# Mutational analysis of a minibinder against a tetratricopeptide repeat protein

The target is a tetratricopeptide repeat protein from Pseudomonadota, or possibly one domain of it.

Target sequence: MKSSPKLNPETREMMLVLAFVYLENNRPEKAAALLDAMQAMSMTDGRARCTLALSQLRSGKPKLALSTLDAMAMSGQATAVFHLVRAECLQKLDRHDEAAAAMRAYVGLRKADSRAAPLDAVPGASGV

Starting binder sequence: NEEVRKLAKEIVRLARGEGPGMTSDQKVKRVMYLLATLYREYGLSVEEVKRILDEAKEELDNE

In silico complex, binder last:
Amino acid sequence: MKSSPKLNPETREMMLVLAFVYLENNRPEKAAALLDAMQAMSMTDGRARCTLALSQLRSGKPKLALSTLDAMAMSGQATAVFHLVRAECLQKLDRHDEAAAAMRAYVGLRKADSRAAPLDAVPGASGV
Amino acid sequence: NEEVRKLAKEIVRLARGEGPGMTSDQKVKRVMYLLATLYREYGLSVEEVKRILDEAKEELDNE
Repeated sequence: MKSSPKLNPETREMMLVLAFVYLENNRPEKAAALLDAMQAMSMTDGRARCTLALSQLRSGKPKLALSTLDAMAMSGQATAVFHLVRAECLQKLDRHDEAAAAMRAYVGLRKADSRAAPLDAVPGASGV
Repeated sequence: NEEVRKLAKEIVRLARGEGPGMTSDQKVKRVMYLLATLYREYGLSVEEVKRILDEAKEELDNE
């Protein structure tokens, strides 16, 4: 069958949720297989590719996960989540200095995201 | 909603591999149907569905 380059946005979202369910329920190989199929159909974005890398890592394949992340970086999509998963891959591969650098990048991007979000809670307001 | 919680528990059970007599393909198709029901018939957002699935996971872990 000729590749279908798009599923409707709802179906793509449901497949991503299913991958999430597989990961949360200790089925990372199933998550990876689903996300690989989506990627072969050109239906993955940066979030989906990070989820694929995480699925590969949880399947005991940190080298494969790192190569998935490296391919993302070449396309210019390096989010906070990207660096977090990368740090875990590098730790698994005993590349601890690189893992520490990736973790610092994660923290830095997470801080920038928090600063960009509007804050309407006052510390003395008890948080209700 | 009790019906939503029942659907979420079925999704988690299928994702864990339960469903004797069903192929992997059949389980995926059933899960996609149940997810579509949550989105279309109950109008849930992605984040609400994720939360309900996490709650279903916790309930099944405590059974």

All structures and binding changes described here are computed rather than measured, and reflect how a structure prediction model judges each variant's interface.

(1) Y39F, in binder helix 2, is predicted to diminish binding sharply relative to the starting design, which serves as the reference until a mutant outranks it. Y39 rests against target M14, whereas the mutant cannot be placed on the target with confidence. Phenylalanine keeps the aromatic ring and lacks only the hydroxyl, which suggests that this group matters, although the methionine contact does not explain why. Y39 is retained.

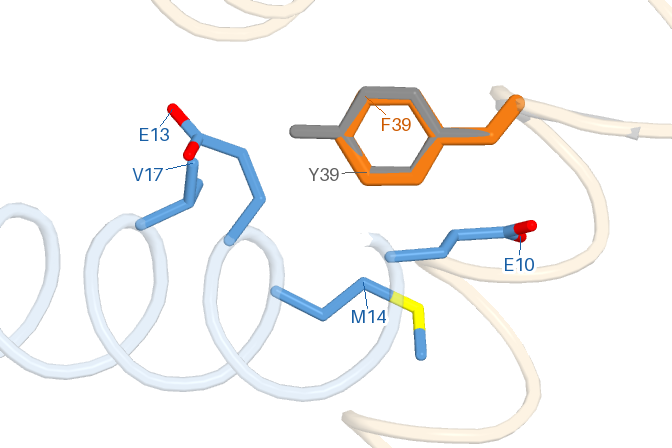
Y39F beside target E10, E13, M14 and V17, with the old side chain in gray, the new one in orange and target residues in blue. These views use one predicted model apiece and draw its polar contacts as dashes; the text goes by what most predictions agree on, which may be fewer bonds.

(2) V31R, also in helix 2, ranks far below the reference and is set aside. The valine makes a nonpolar contact with target L18, and the model finds no reliable binding arrangement once it becomes arginine. A long, charged side chain is probably hard to accommodate against a leucine, which offers nothing to offset the charge.

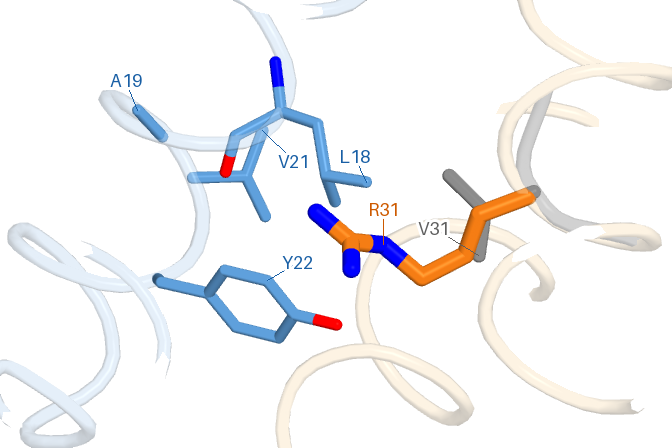
V31R with target L18, A19, V21 and Y22.

(3) With I52M in helix 3, predicted affinity is much lower. I52 has no consistent contact with the target and the mutant complex is uncertain, so interface contacts do not account for the loss. One possibility is that the branched isoleucine supports the binder's own helical packing better than a flexible methionine does. The reference is unchanged.

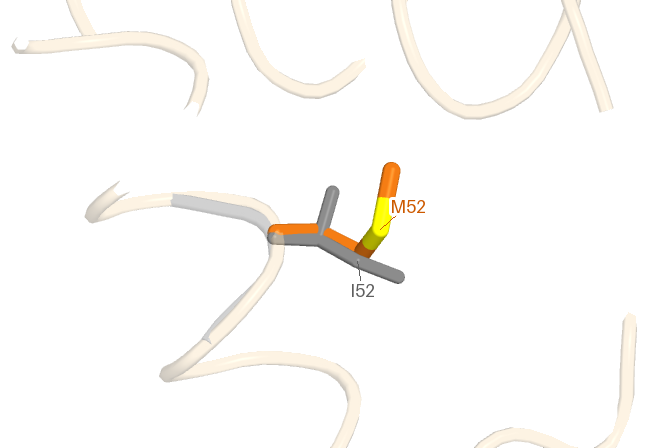
I52M in the binder, with no target residue near enough to be drawn.

(4) S24D, in helix 2, is predicted to boost binding. The serine forms a hydrogen bond with target K30, and the aspartate turns this into a salt bridge. Pairing a negative charge with the lysine is a plausible source of the gain. Elsewhere, binder K57 comes into contact with target N25, which may also contribute. This mutant becomes the reference.

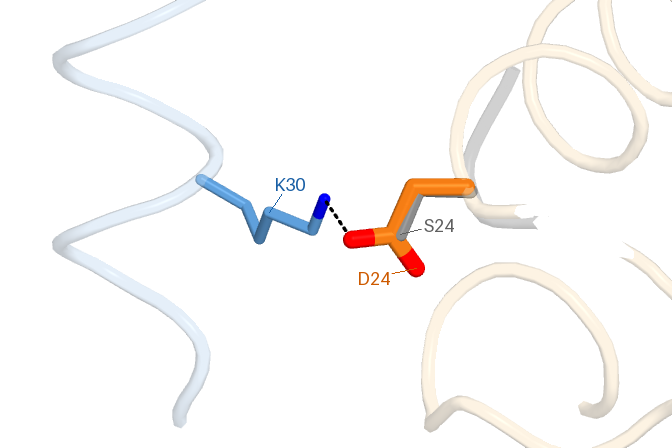
S24D with target K30.

(5) The double mutant Y39D/V49Y ranks much lower than the new reference. Before mutation, Y39 in helix 2 lies against target M14 and V49 in helix 3 only grazes target V17; afterwards, no dependable complex is predicted. Aspartate removes an aromatic surface and brings negative charge near the target's acidic E10 and E13, while tyrosine adds considerable bulk at position 49. Either could be responsible, and neither is kept.

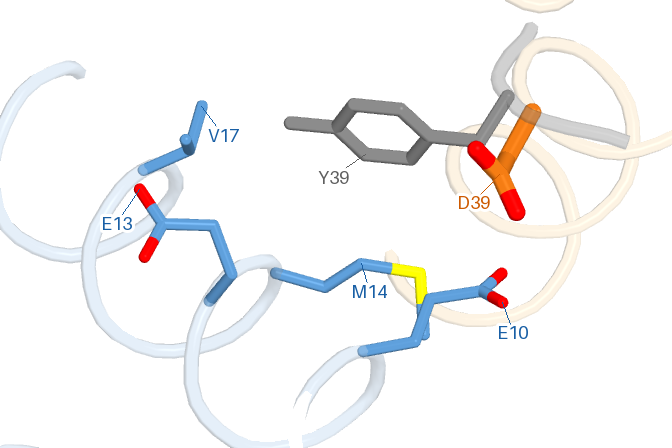
The Y39D mutation of the pair, with target E10, E13, M14 and V17.

(6) L35K, in helix 2, makes the binder far less likely to bind, by the model. In the reference, L35 sits against target M14, on a hydrophobic stretch that also includes V17 and L18. The lysine's contacts cannot be assigned reliably, but burying its charged end on such a surface would be expected to cost more than burying a leucine. L35 stays.

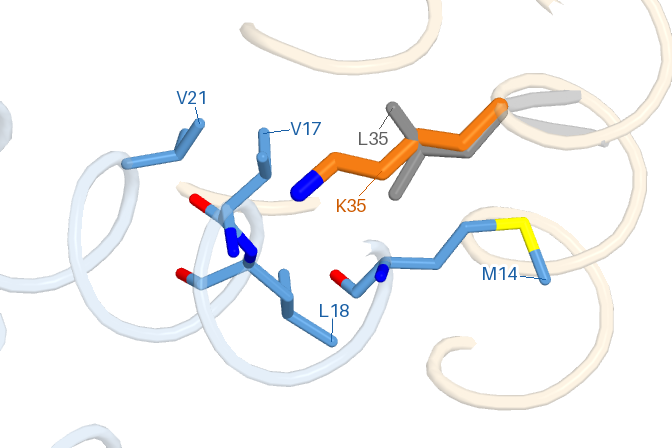
L35K facing target M14, V17, L18 and V21.

(7) R16K in helix 1 and R40E in helix 2 together give a much lower predicted affinity. R16 lies along target N25, hydrogen-bonds to it and makes a backbone hydrogen bond to target R27. R40 touches target E10 and forms a salt bridge with it. The mutant has no well-defined placement. Lysine may not reproduce arginine's hydrogen-bonding geometry, and glutamate could repel E10, but the effects cannot be separated. Both mutations are dropped.

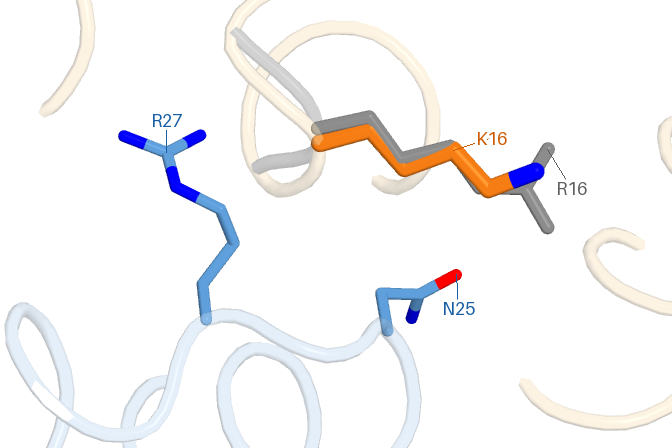
The R16K mutation of the pair, with target N25 and R27.

(8) Combining A15L in helix 1 with K57Y in helix 3 is predicted to diminish binding greatly. A15 meets target Y22 and has a backbone hydrogen bond to target R27, while K57 lies across target E24 and N25. The model leaves the mutant's position unresolved. Leucine may crowd the space beside Y22, and tyrosine removes a positive charge near E24, so either could contribute. Neither is carried forward.

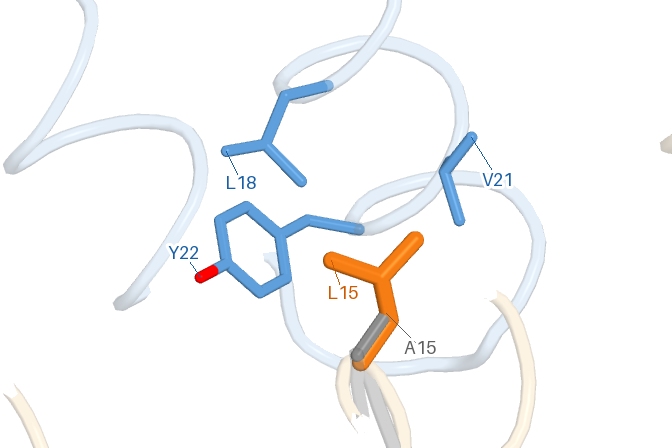
The A15L mutation of the pair, with target L18, V21 and Y22.

(9) V12T/V31W ranks far lower and leaves the reference in place. V12, in helix 1, only brushes target N25, and V31 contacts target L18. No trustworthy contacts emerge for the mutant. Tryptophan may be too large for position 31, which would agree with the V31R result, although the more polar threonine at position 12 could share the blame.

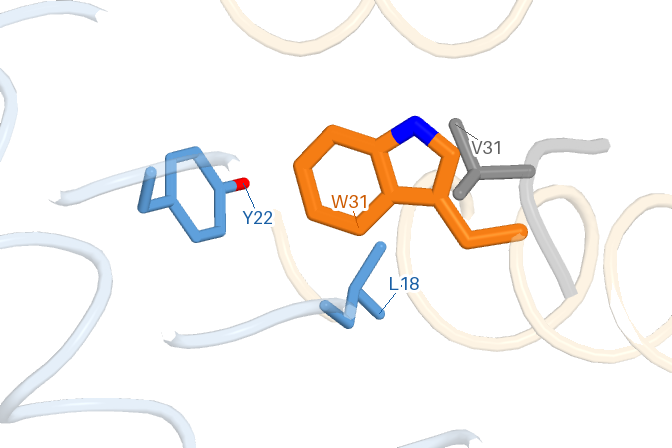
The V31W mutation of the pair, with target L18 and Y22.

(10) Predicted affinity is much lower for R16H. The arginine engages target N25 and, through a backbone hydrogen bond, target R27; with histidine, the model does not settle on a binding mode. This single mutation shows that position 16 is sensitive independently of position 40. Histidine is shorter and mostly uncharged, and probably cannot match the reach and hydrogen bonding of arginine at N25. R16 is retained.

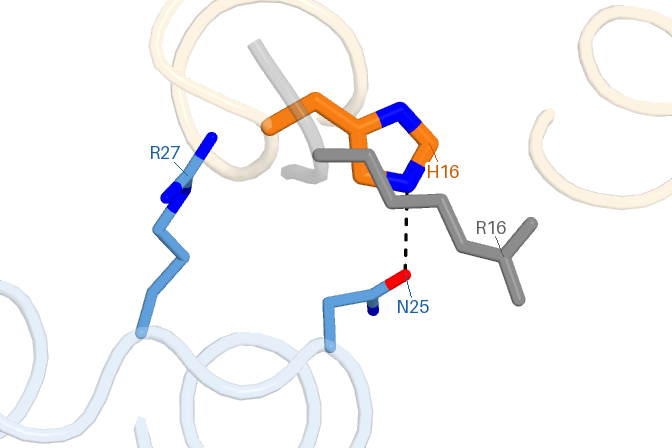
R16H beside target N25 and R27.

(11) The mutant carrying A15S and R16V, at adjacent positions of helix 1, is far less likely to bind, by the model. The original pair contacts target Y22, N25 and R27, whereas the new interface is too uncertain to describe. Valine cannot form a side-chain hydrogen bond, and in light of R16H the loss of arginine may be explanation enough. The serine's own effect is unknown, and both mutations are discarded.

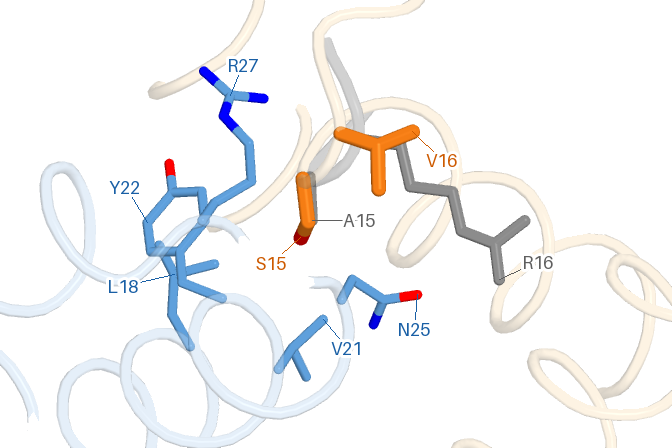
A15S and R16V with target L18, V21, Y22, N25 and R27.

(12) L53V, in helix 3, ranks far below the reference. Both leucine and valine contact target V21, so a change of partner does not explain the drop. Valine is shorter and less favorable in a helix, and it may fill the space less well or weaken helix 3. The leucine is kept.

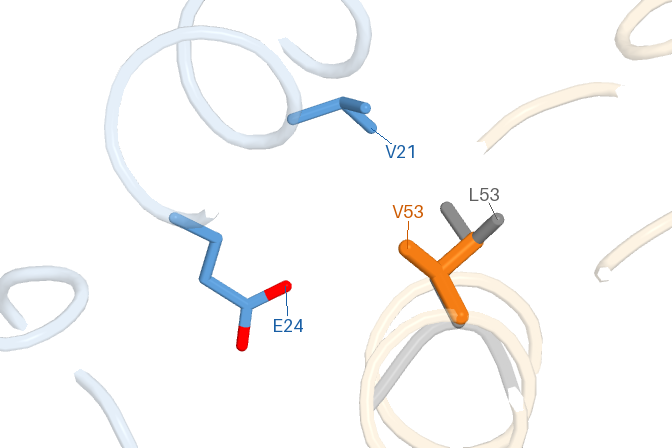
L53V with target V21 and E24.

(13) With V31A, predicted affinity is higher. Alanine preserves the contact with target L18, and binder M32 and L35 now reach that leucine as well. The smaller side chain appears to let helix 2 fit more closely around L18, a reading consistent with the poor ranking of the arginine- and tryptophan-containing mutants at this position. V31A joins S24D in the reference.

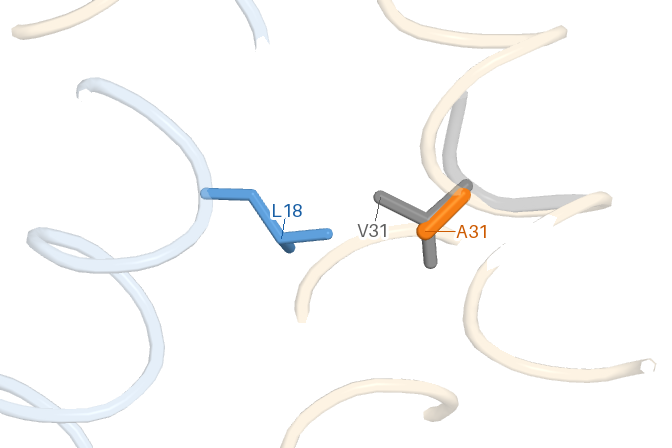
V31A beside target L18.

(14) A15I is predicted to diminish binding markedly. Isoleucine retains the contact with target Y22 and the backbone hydrogen bond to target R27, and additionally touches target L18 and V21. However, binder A31 loses its contact with L18. The larger residue may wedge into space that helix 2 needs, so that extra contacts at one position come at the expense of the overall fit. A15 stays.

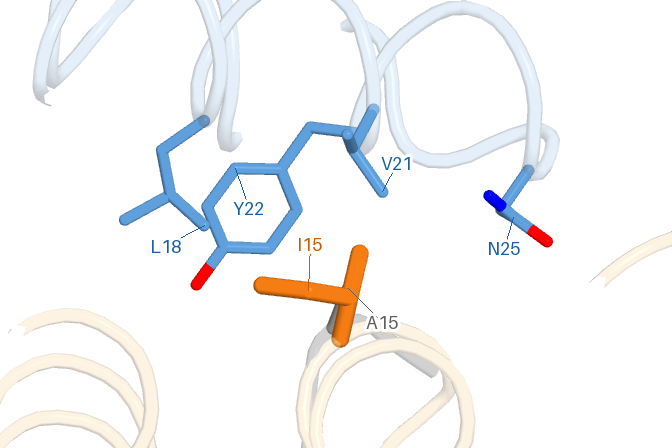
A15I with target L18, V21, Y22 and N25.

(15) A15F together with A36I ranks much lower. In the reference, these alanines of helices 1 and 2 lie against target Y22 and M14, respectively, and the model cannot confidently position the binder with both enlarged. Crowding at position 15 would fit the A15I result, but the contribution of A36I is not isolated. Neither mutation is adopted.

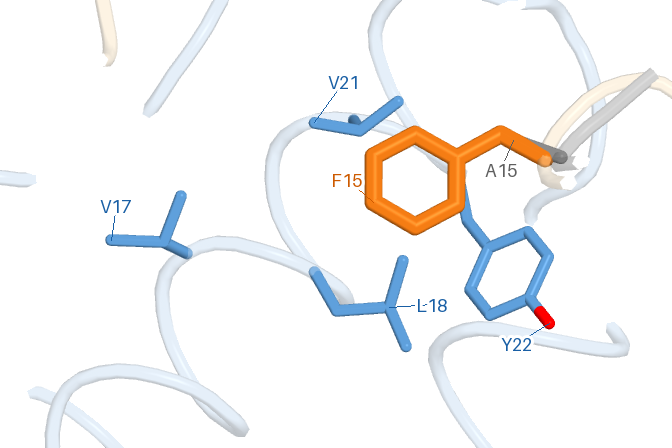
The A15F mutation of the pair, with target V17, L18, V21 and Y22.

(16) By the model, the A15W mutant is much less likely to bind. The largest side chain replaces a methyl group next to target Y22, and no reliable complex results. Taken with A15I and the double mutants containing leucine or phenylalanine here, this suggests that the site has little room to spare. The reference keeps its alanine.

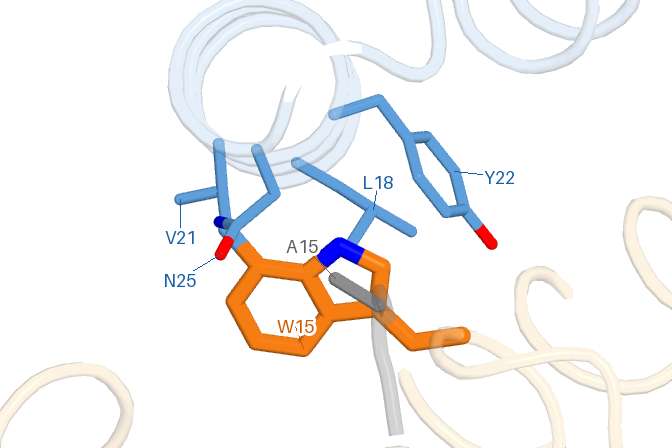
A15W facing target L18, V21, Y22 and N25.

(17) V49L and D54R, both in helix 3, are jointly predicted to boost binding. Where V49 scarcely reaches target V17, L49 rests against target M14. D54 places a negative charge near target E24, whereas R54 forms a salt bridge with that glutamate and lies against both it and target F20. Binder A36 no longer contacts M14. Exchanging repulsion for attraction and extending the nonpolar packing are both plausible benefits, though neither mutation is tested alone. Both enter the reference.

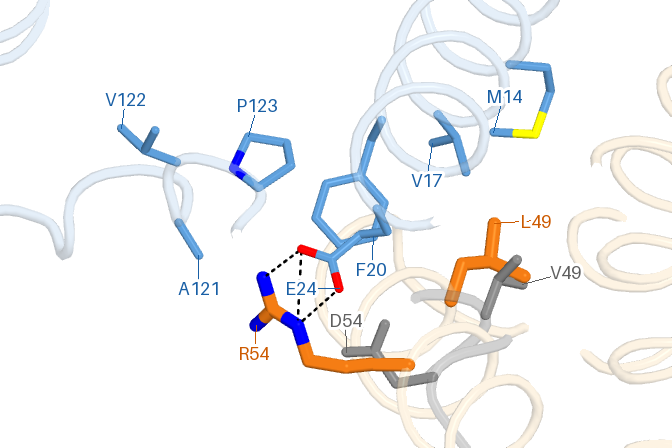
D54R and V49L with target M14, V17, F20, E24 and A121 to P123.

(18) K50M, in helix 3, leaves predicted affinity about the same. The lysine contacts target F20, and methionine keeps this contact while adding one with target V17. The hydrocarbon portion of lysine may already supply most of the useful packing here, leaving little for a fully nonpolar residue to add. The reference retains K50.

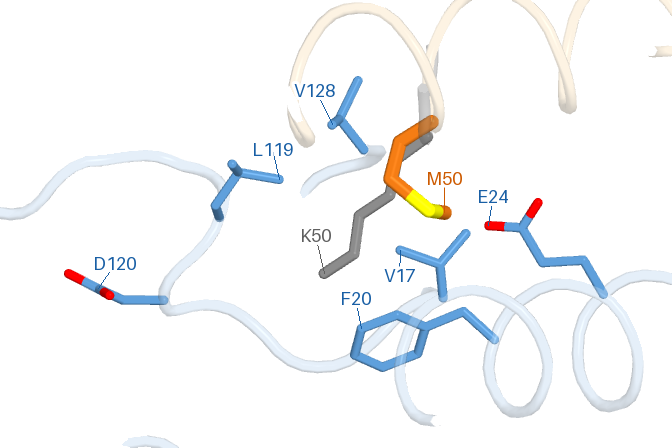
K50M with target V17, F20, E24, L119, D120 and V128.

(19) A31S ranks about level with the reference. Serine touches target L18 as alanine does, and binder I11 gains a contact with target V21. Tolerance of the hydroxyl suggests that small size matters more than strict hydrophobicity at position 31. With no clear advantage, the mutation is not carried forward.

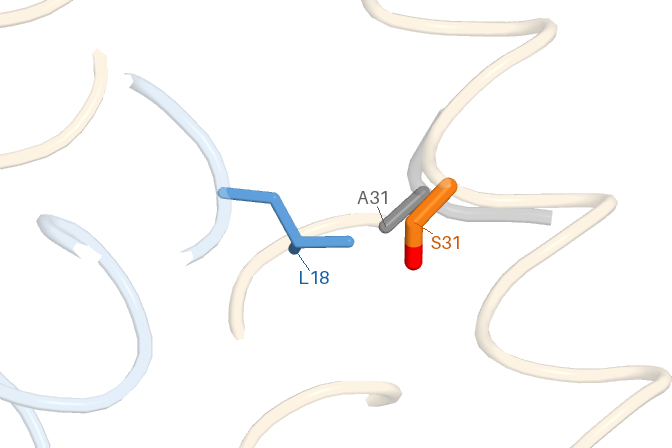
A31S beside target L18.

The best design overall is mutant 17, which carries S24D, V31A, V49L and D54R. It ranks far higher than the starting design, and its interface is predicted with confidence.

Final binder sequence: NEEVRKLAKEIVRLARGEGPGMTDDQKVKRAMYLLATLYREYGLSVEELKRILREAKEELDNE

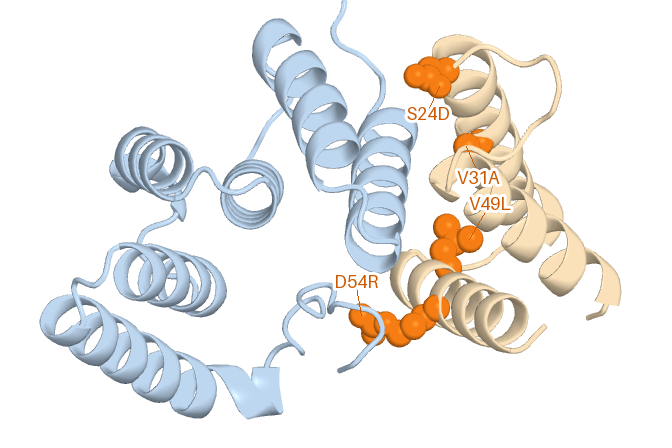
The final complex, with the target in pale blue, the binder in pale orange and the side chains that differ from the start as orange spheres.

The predictions favor a binder that covers the target's hydrophobic helical surface from M14 to Y22 with closely fitted side chains. On binder helix 2, M32 and L35 supply nonpolar packing around target M14 and L18, and Y39 meets target E10 and M14, with tyrosine strongly preferred to phenylalanine. On helix 3, L49 contacts target M14 and L53 contacts target V21, while either lysine or methionine at position 50 serves against target F20. Small residues are favored at binder position 15, where alanine faces target Y22, and at position 31, where alanine or serine faces target L18.

Around this surface, the predictions favor complementary polar groups on the binder: R16 hydrogen-bonded to target N25, R40 and R54 paired with target E10 and E24, and K57 alongside target E24 and N25. Of these, only R16 is tested by a single mutation. Aspartate is preferred to serine at binder position 24, although its salt bridge to target K30 is not among the contacts of the final model. The changes to avoid in the binder are added bulk at positions 15 and 31, charge against the hydrophobic surface at 31 and 35, replacement of R16, and probably acidic residues opposite the target's glutamates. Even the conservative mutations Y39F, L53V and I52M carry large predicted losses, the last at a position with no steady contact with the target.